# Substitutions in a minibinder against a GIY-YIG domain-containing protein

The target is a GIY-YIG domain-containing protein from Bacteroidales.

Target sequence: MRKGAFLNLYDEDKLYDIIYYHNPSHWIDNKIDDLNPISDEARWSEEIKYYEGGVISESIKNLPTNTGGIYMFYLKGINLPFIEKYVVYIGRCHYSEGRQHIRKRAKEYDSDESRTDIVRMKKYWKDYLFYRYYPETNNEQIDKDEVALIRAIRPPFNSEIPDKLDVQPTEKAF

Starting minibinder: EITALEALGRFLNPDEAERVLREIEERVGREVAGYAAMPVLIAASKTDDEEELLRIAERIIDRFAQ

Predicted structure:
């Protein structure tokens, strides 16, 4: 039985570094070179609460339709010392005009009842889910950025961690 | 907002939830306890098996105690 990325993360010697990789400023400070293309904090969206009043927030409903990109789901509002946010899932959205964009993809997570990890993430953490995205329209770059970010953070609700791809892994990601 | 004890209590009986939280603080120290508690809470949301959760929690606590 596989437990996905979560168990693999905690079987490795990188537990303390993962907390510092939740923000682009920490990626720059720790020289995670594979993340350089997405390390511009100003390009990342503002923090968006995913659910408000039991439904997806107006900010999610009003996401841009002229871009794809990569995005993070993370938790806030859990009363623990020293933990402000915890990234739990990373995904990407290709861009094609009139068909694929970040707004459509973000809304699909609310209706998803088929992916076990997404269903459990929503079931147990609904009121704590926050969302940020990095806009991008180059689909090849989007694929590279997602692989790099998932490898660097290894979010617990991603069911698989990308294996040996054409993207060069950073030596100091973990 | 909820406390770590309340969150763990959703997946463990009250005695086990308190024991796990106390063991985290005792073994990793108060400075690191928040870092260790969050992964345990995440594990609790990914399994329905209390014995599996306790085994995973032990591994997490050991890694943070190093």
């Amino acid at each position: 039985m596989r437990k996905g990325a979560f168990l693999n993360l905690y079987d490795e010697d990188k537990l303390y570094d993962i907390i510092y990789y939740h923000n682009p400023s920490h990626w720059i400070d720790n020289k995670i070179d594979d993340l350089n293309p997405i390390s511009d904090e100003a390009r990342w969206s503002e923090e968006i609460k995913y659910y408000e009043g039991g439904v997806i927030s107006e900010s999610i409903k009003n996401l841009p339709t002229n871009t794809g990109g990569i995005y993070m789901f993370y938790l806030k509002g859990i009363n623990l010392p020293f933990i402000e946010k915890y990234v739990v899932y990373i995904g990407r959205c290709h861009y094609s005009e009139g068909r694929q964009h970040i707004r459509k993809r973000a809304k699909e997570y609310d209706s998803d009842e088929s992916r076990t990890d997404i269903v459990r993430m929503k079931k147990y953490w609904k009121d704590y889910l926050f969302y940020r995205y990095y806009p991008e329209t180059n689909n090849e770059q989007i694929d590279k950025d997602e692989v790099a970010l998932i490898r660097a953070i290894r979010p617990p609700f991603n069911s698989e961690i990308p294996d040996k791809l054409d993207v060069q892994p950073t030596e100091k990601a973990f | 907002e909820i406390t770590a004890l309340e969150a763990l209590g959703r997946f463990l009986n009250p005695d086990e939830a308190e024991r796990v939280l106390r063991e985290i603080e005792e073994r990793v120290g108060r400075e690191v306890a928040g870092y260790a508690a969050m992964p345990v809470l995440i594990a609790a949301s990914k399994t329905d098996d209390e014995e599996e959760l306790l085994r995973i929690a032990e591994r997490i606590i050991d890694r943070f105690a190093q």

All structures and effects on binding described here are computed predictions rather than measurements.

(1) With the starting design as the reference, the first variant carries Glu31→Thr/Phe64→Leu. Glu31, in binder helix 3, grazes target Phe82, and Phe64, in helix 4, rests against target Tyr16. The variant is a far poorer predicted binder. It cannot be placed reliably on the target; loss of aromatic packing may contribute, but the two effects cannot be separated.

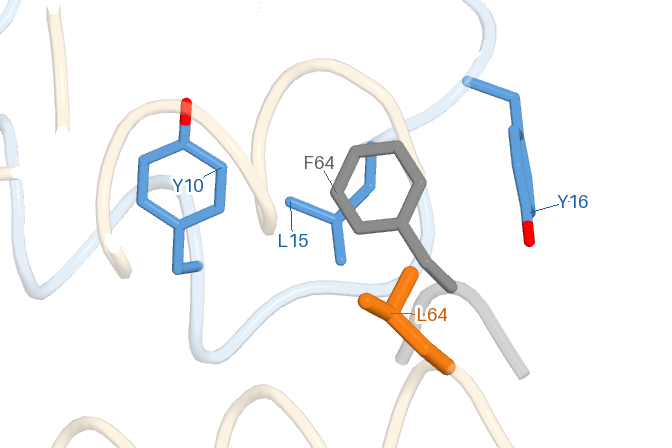
Phe64→Leu overlaid on the reference pose near target Tyr10, Leu15 and Tyr16, with the old side chain gray, the new one orange and target residues blue. Only one of the repeated predictions is pictured each time, with dashes for its possible hydrogen bonds; the text goes by what most predictions agree on, which may be fewer bonds.

(2) Glu31→Met/Ala43→Glu alters two helix 3 residues, the first lightly touching target Phe82 and the second lacking a consistent partner. The pair is predicted to be deleterious. Met31 lies against target Phe82, but Glu43 stays unengaged and binder Lys46 loses its salt bridge to target Asp117, a loss that may outweigh the added packing.

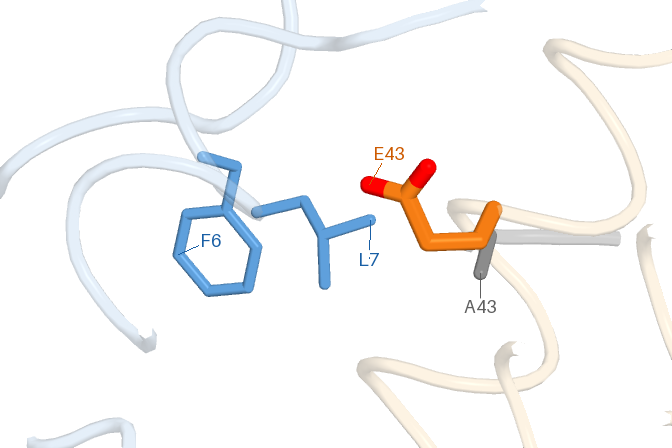
Ala43→Glu with target Phe6 and Leu7.

(3) Tyr35→Leu replaces a helix 3 ring that contacts target Ile19, Phe82 and Ile83. The substitution is expected to enhance affinity, and the variant becomes the reference. Leu35 only brushes target Ile83, while binder Ile2 gains contact with target Ile78. A smaller aliphatic side chain may let the binder settle better against this nonpolar surface.

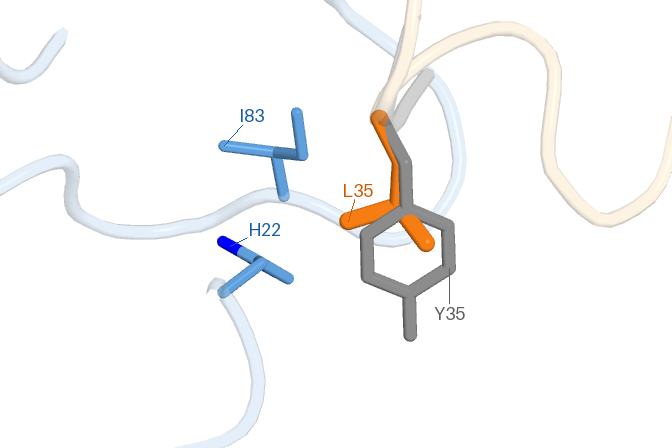
Tyr35→Leu with target His22 and Ile83, the earlier binder overlaid on the new pose.

(4) In Glu1→His/Leu41→Lys, the original N-terminal glutamate lies against target Gly77 and the helix 3 leucine against target Trp125. The combination is predicted to be strongly deleterious, and no reliable binding mode emerges. Placing a charge in a hydrophobic contact is plausibly costly, although either substitution could be responsible.

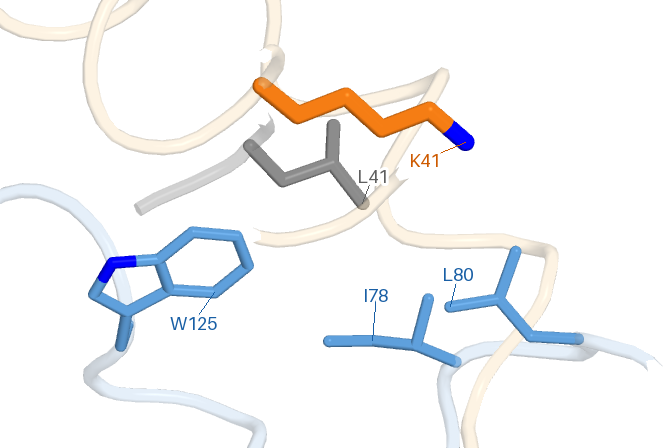
Leu41→Lys overlaid on the reference pose, with target Ile78, Leu80 and Trp125.

(5) Glu1→Gln changes only the terminal residue beside target Gly77. Predicted affinity falls sharply. Gln1 has no persistent contact, and the binder adopts a different pose. Since glutamine is similar in size, the negative charge may help determine the orientation, though Glu1 shows no salt bridge to explain this. Losing Glu1 could also have mattered in variant 4.

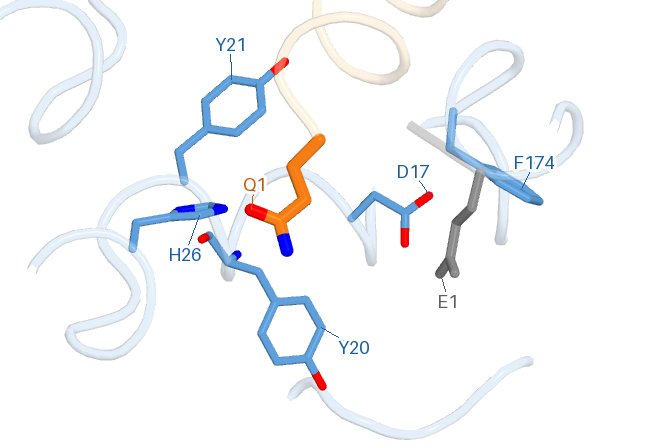
Glu1→Gln with target Asp17, Tyr20, Tyr21, His26 and Phe174, the earlier binder overlaid on the new pose.

(6) Met38→Val/Glu52→Asp shortens two side chains. Met38, in helix 3, nestles among target Ile78, Leu80 and Tyr86, whereas Glu52, in helix 4, has no regular partner. A large reduction in affinity is expected, and the variant's placement is uncertain. Short, branched valine probably cannot fill the space methionine occupies, but that substitution is not tested alone.

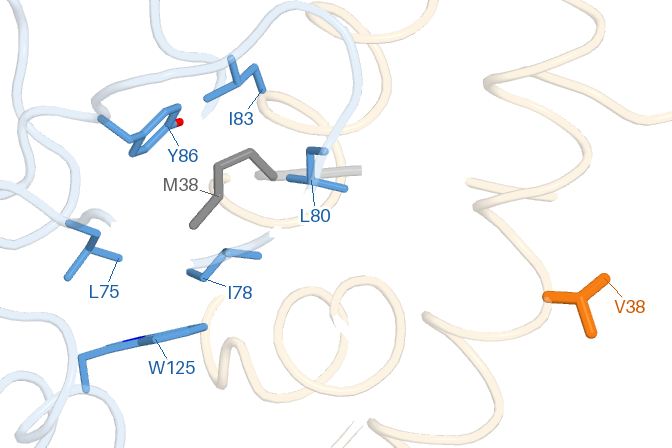
Met38→Val overlaid on the reference pose, with target residues including Ile78, Leu80 and Tyr86.

(7) Arg30→Glu/Val32→Arg falls early in helix 3, where Arg30 skims target Pro81 and Phe82 and Val32 makes no lasting contact. This variant is a better predicted binder and becomes the reference. Glu30 keeps the same marginal contacts, Arg32 reaches target Phe174, and binder Ala4 leaves target Leu80. Arginine's longer reach may account for the gain, though Glu30 could share in it.

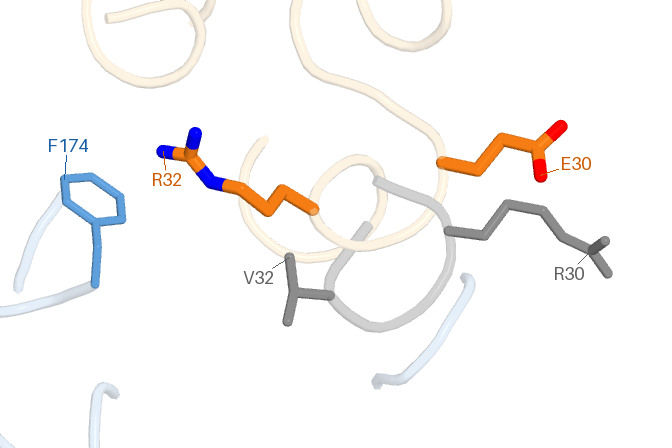
Arg30→Glu/Val32→Arg with target Phe174.

(8) Phe11→Ile/Arg63→Phe affects a helix 1 contact with target Tyr124 and a helix 4 contact with target Tyr16 and Ile19. Together the substitutions are expected to reduce affinity. Ile11 still meets Tyr124 and binder Pro39 gains packing with target Phe6, but Phe63 merely grazes target Glu12. The cost may come from losing the arginine's contacts or the ring at position 11.

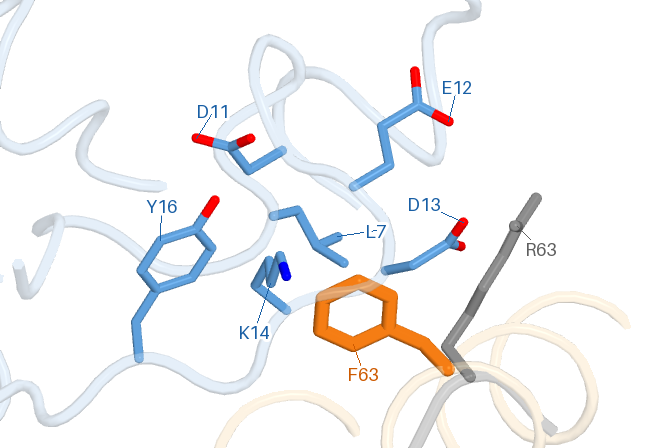
Arg63→Phe with target residues including Glu12, Asp13 and Tyr16, the earlier binder overlaid on the new pose.

(9) Gly9→Glu adds a side chain at a helix 1 position with no stable target contact. It is predicted to be neutral and is not retained. Glu9 is likewise unengaged, which probably explains the tolerance. Elsewhere, binder Phe11 picks up target Trp125 and binder Lys46 loses target Phe6.

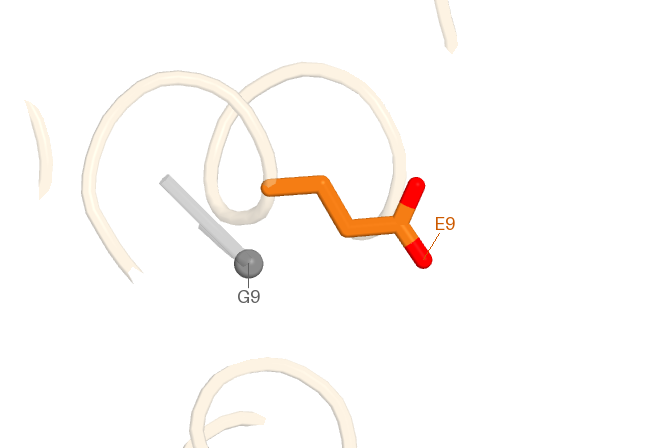
Gly9→Glu, with no target residue near enough to be drawn.

(10) Glu18→Arg/Pro39→Gln pairs a helix 2 position lacking steady contacts with a helix 3 proline that lightly touches target Phe6 and Tyr86. The change is predicted to be beneficial, and both substitutions enter the reference. In a shifted pose, Gln39 sits against target Phe6 and binder Leu35 gains target Tyr86, while binder Glu31 loses its packing with target Phe82. Arg18 remains unengaged, so removing proline from the helix is the likelier, though unproven, cause.

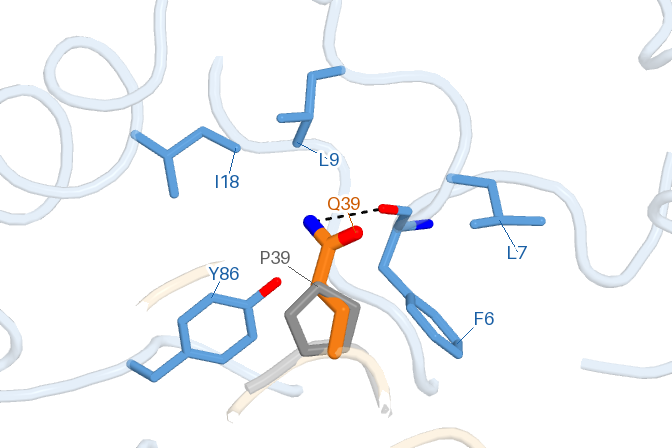
Pro39→Gln with target Phe6, Leu7, Leu9, Ile18 and Tyr86, the earlier binder overlaid on the new pose.

(11) Leu35→Tyr restores the starting residue where leucine now contacts target Leu15, Ile83 and Tyr86. The result is a poorer predicted binder. The pose shifts, Tyr35 meets target Asn23, Phe82 and Ile83, and binder Glu1 loses target Asn79, although target Tyr86 gains a hydrogen bond from binder Gln39 and packing from Ile42. Together with variant 3, this suggests that leucine fits the site better than the bulkier ring.

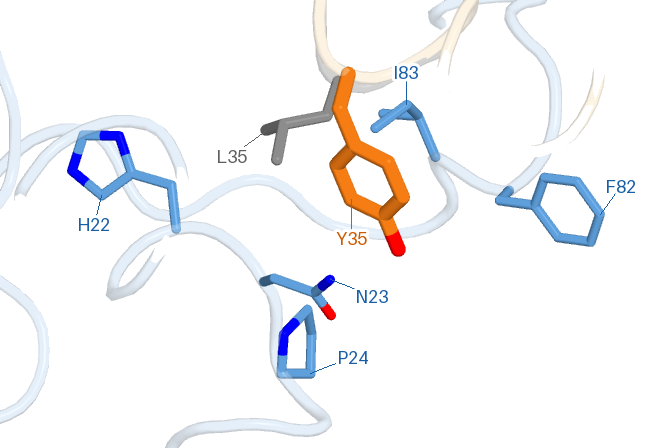
Leu35→Tyr with target residues including Asn23, Phe82 and Ile83, the earlier binder overlaid on the new pose.

(12) Phe11→Leu/Glu52→Asn replaces the ring adjoining target Tyr124 and an unengaged helix 4 glutamate. The predicted effect is deleterious. Neither new residue holds a target contact, although binder Gln39 hydrogen-bonds to target Tyr86 and binder Ile56 reaches target Leu9. A preference for an aromatic residue at position 11 would fit this variant and variant 8, but neither isolates it.

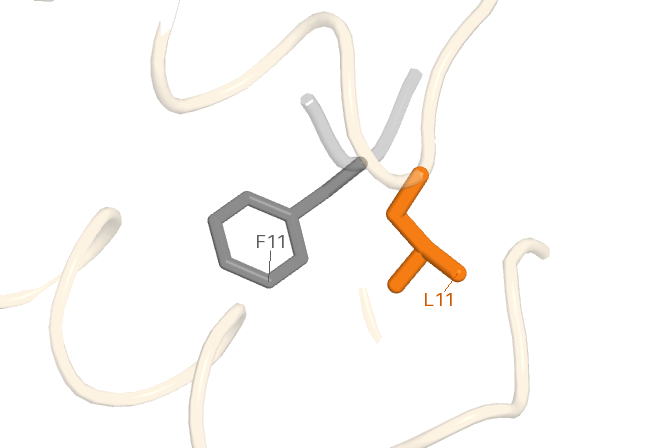
Phe11→Leu, with the earlier binder overlaid on the new pose and no target residue within drawing range.

(13) Gln39→His exchanges the helix 3 residue lying against target Phe6. Expected affinity is about the same, so the reference keeps Gln39. His39 packs with target Phe6 and Tyr86 and hydrogen-bonds to target Tyr10 and Tyr86, and binder Ile42 also meets Tyr86. The cost of burying polar groups may offset these additional interactions.

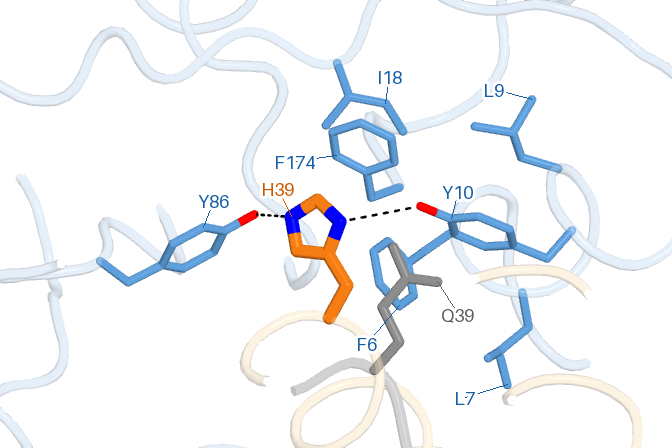
Gln39→His with target residues including Phe6, Tyr10 and Tyr86.

(14) Arg32→Val reverts a helix 3 residue that now only skims target Glu12 and Leu15. The reversion is expected to reduce affinity. Val32 contacts target Lys14 and binder Ala37 gains target Leu80, but in the shifted pose binder Glu1 leaves target Gly77 and Asn79, and binder Ile2 loses its backbone hydrogen bond to Gly77. Arg32 thus appears to support the overall orientation, perhaps through attraction to acidic target residues nearby.

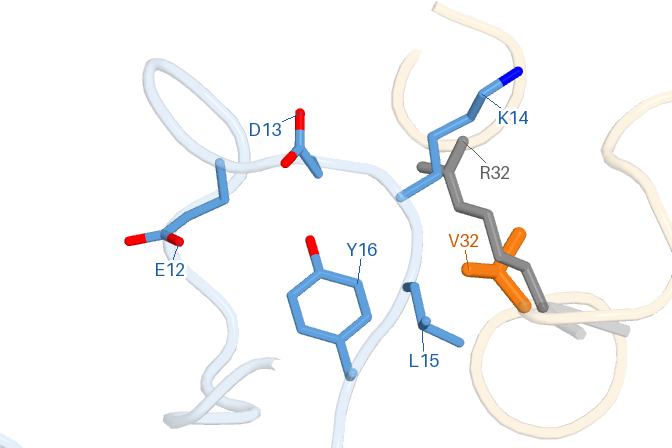
Arg32→Val with target Glu12, Asp13, Lys14, Leu15 and Tyr16.

(15) Glu31→Arg reverses a helix 3 charge in marginal contact with target Tyr16 and Phe82. The prediction is neutral, leaving the reference unchanged. Arg31 lies against both rings and hydrogen-bonds to Tyr16, while binder Phe11 gains target Trp125. Restraining a flexible side chain may cost about as much as these contacts return.

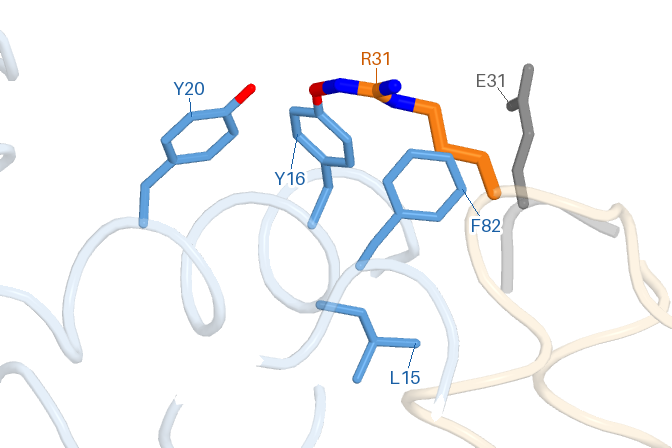
Glu31→Arg with target Leu15, Tyr16, Tyr20 and Phe82.

(16) Ile2→Val/Gly34→Met alters the N-terminal loop and helix 3. Ile2 forms backbone hydrogen bonds with target Gly77 and Asn79 and leans on target Tyr128; Gly34 just touches target Leu80, Pro81 and Ile83. The variant is a much poorer predicted binder, with no dependable pose. Methionine may not fit where the helix approaches the target loop, or valine may loosen the terminal anchor.

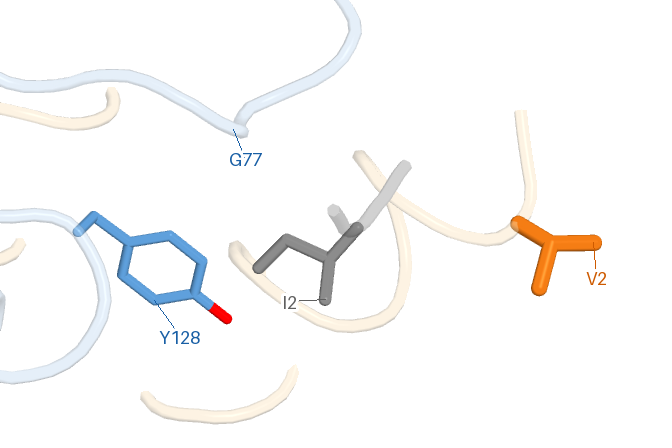
Ile2→Val overlaid on the reference pose, with target Gly77 and Tyr128.

The best design overall is variant 10, which carries Glu18→Arg/Arg30→Glu/Val32→Arg/Tyr35→Leu/Pro39→Gln. It is a far better predicted binder than the starting design, and its interface is modelled with confidence.

Final sequence: EITALEALGRFLNPDEARRVLREIEERVGEERAGLAAMQVLIAASKTDDEEELLRIAERIIDRFAQ

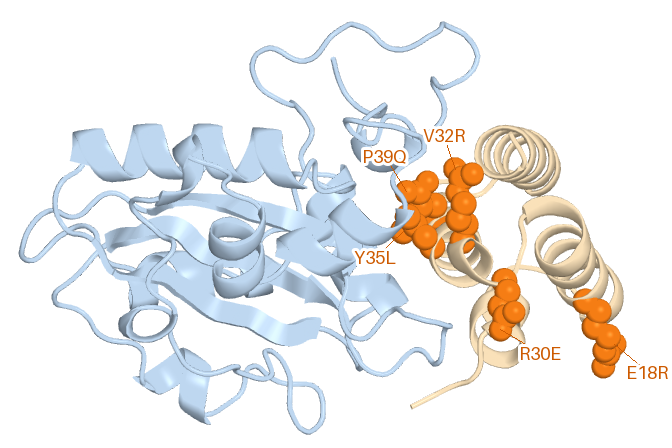
The final complex, with the target pale blue, the binder pale orange and side chains that differ from the start as orange spheres.

Against this target, the predictions favor a largely aliphatic face on binder helix 3. Leu35 meets target Leu15, Ile83 and Tyr86; Met38 reaches target Ile78, Leu80 and Tyr86; and Leu41 and Ile42 cover target Trp125, with Ile42 extending to Pro156 and Phe157. Polar binder residues, never varied here, continue the interface: Ser45 hydrogen-bonds to target Arg120 and Trp125, Lys46 bonds to the target backbone at Pro156 and Phe174, and Asp48 forms a salt bridge with Arg120. The models also favor an N-terminal anchor, with an acidic Glu1 and the Ile2 backbone paired to target Gly77 and Asn79, along with arginine at binder position 32 and glutamine or histidine at 39.

Single substitutions in the binder argue against glutamine at position 1, valine at 32 and tyrosine at 35. Paired substitutions suggest, less firmly, keeping aromatic rings at 11 and 64, a long nonpolar chain at 38 and a small residue at 34, and avoiding proline at 39 or charges at 41 and 43. Extra hydrogen bonds from positions 31 and 39 bring no predicted gain, so the fit of the whole binder appears to matter more than added local contacts.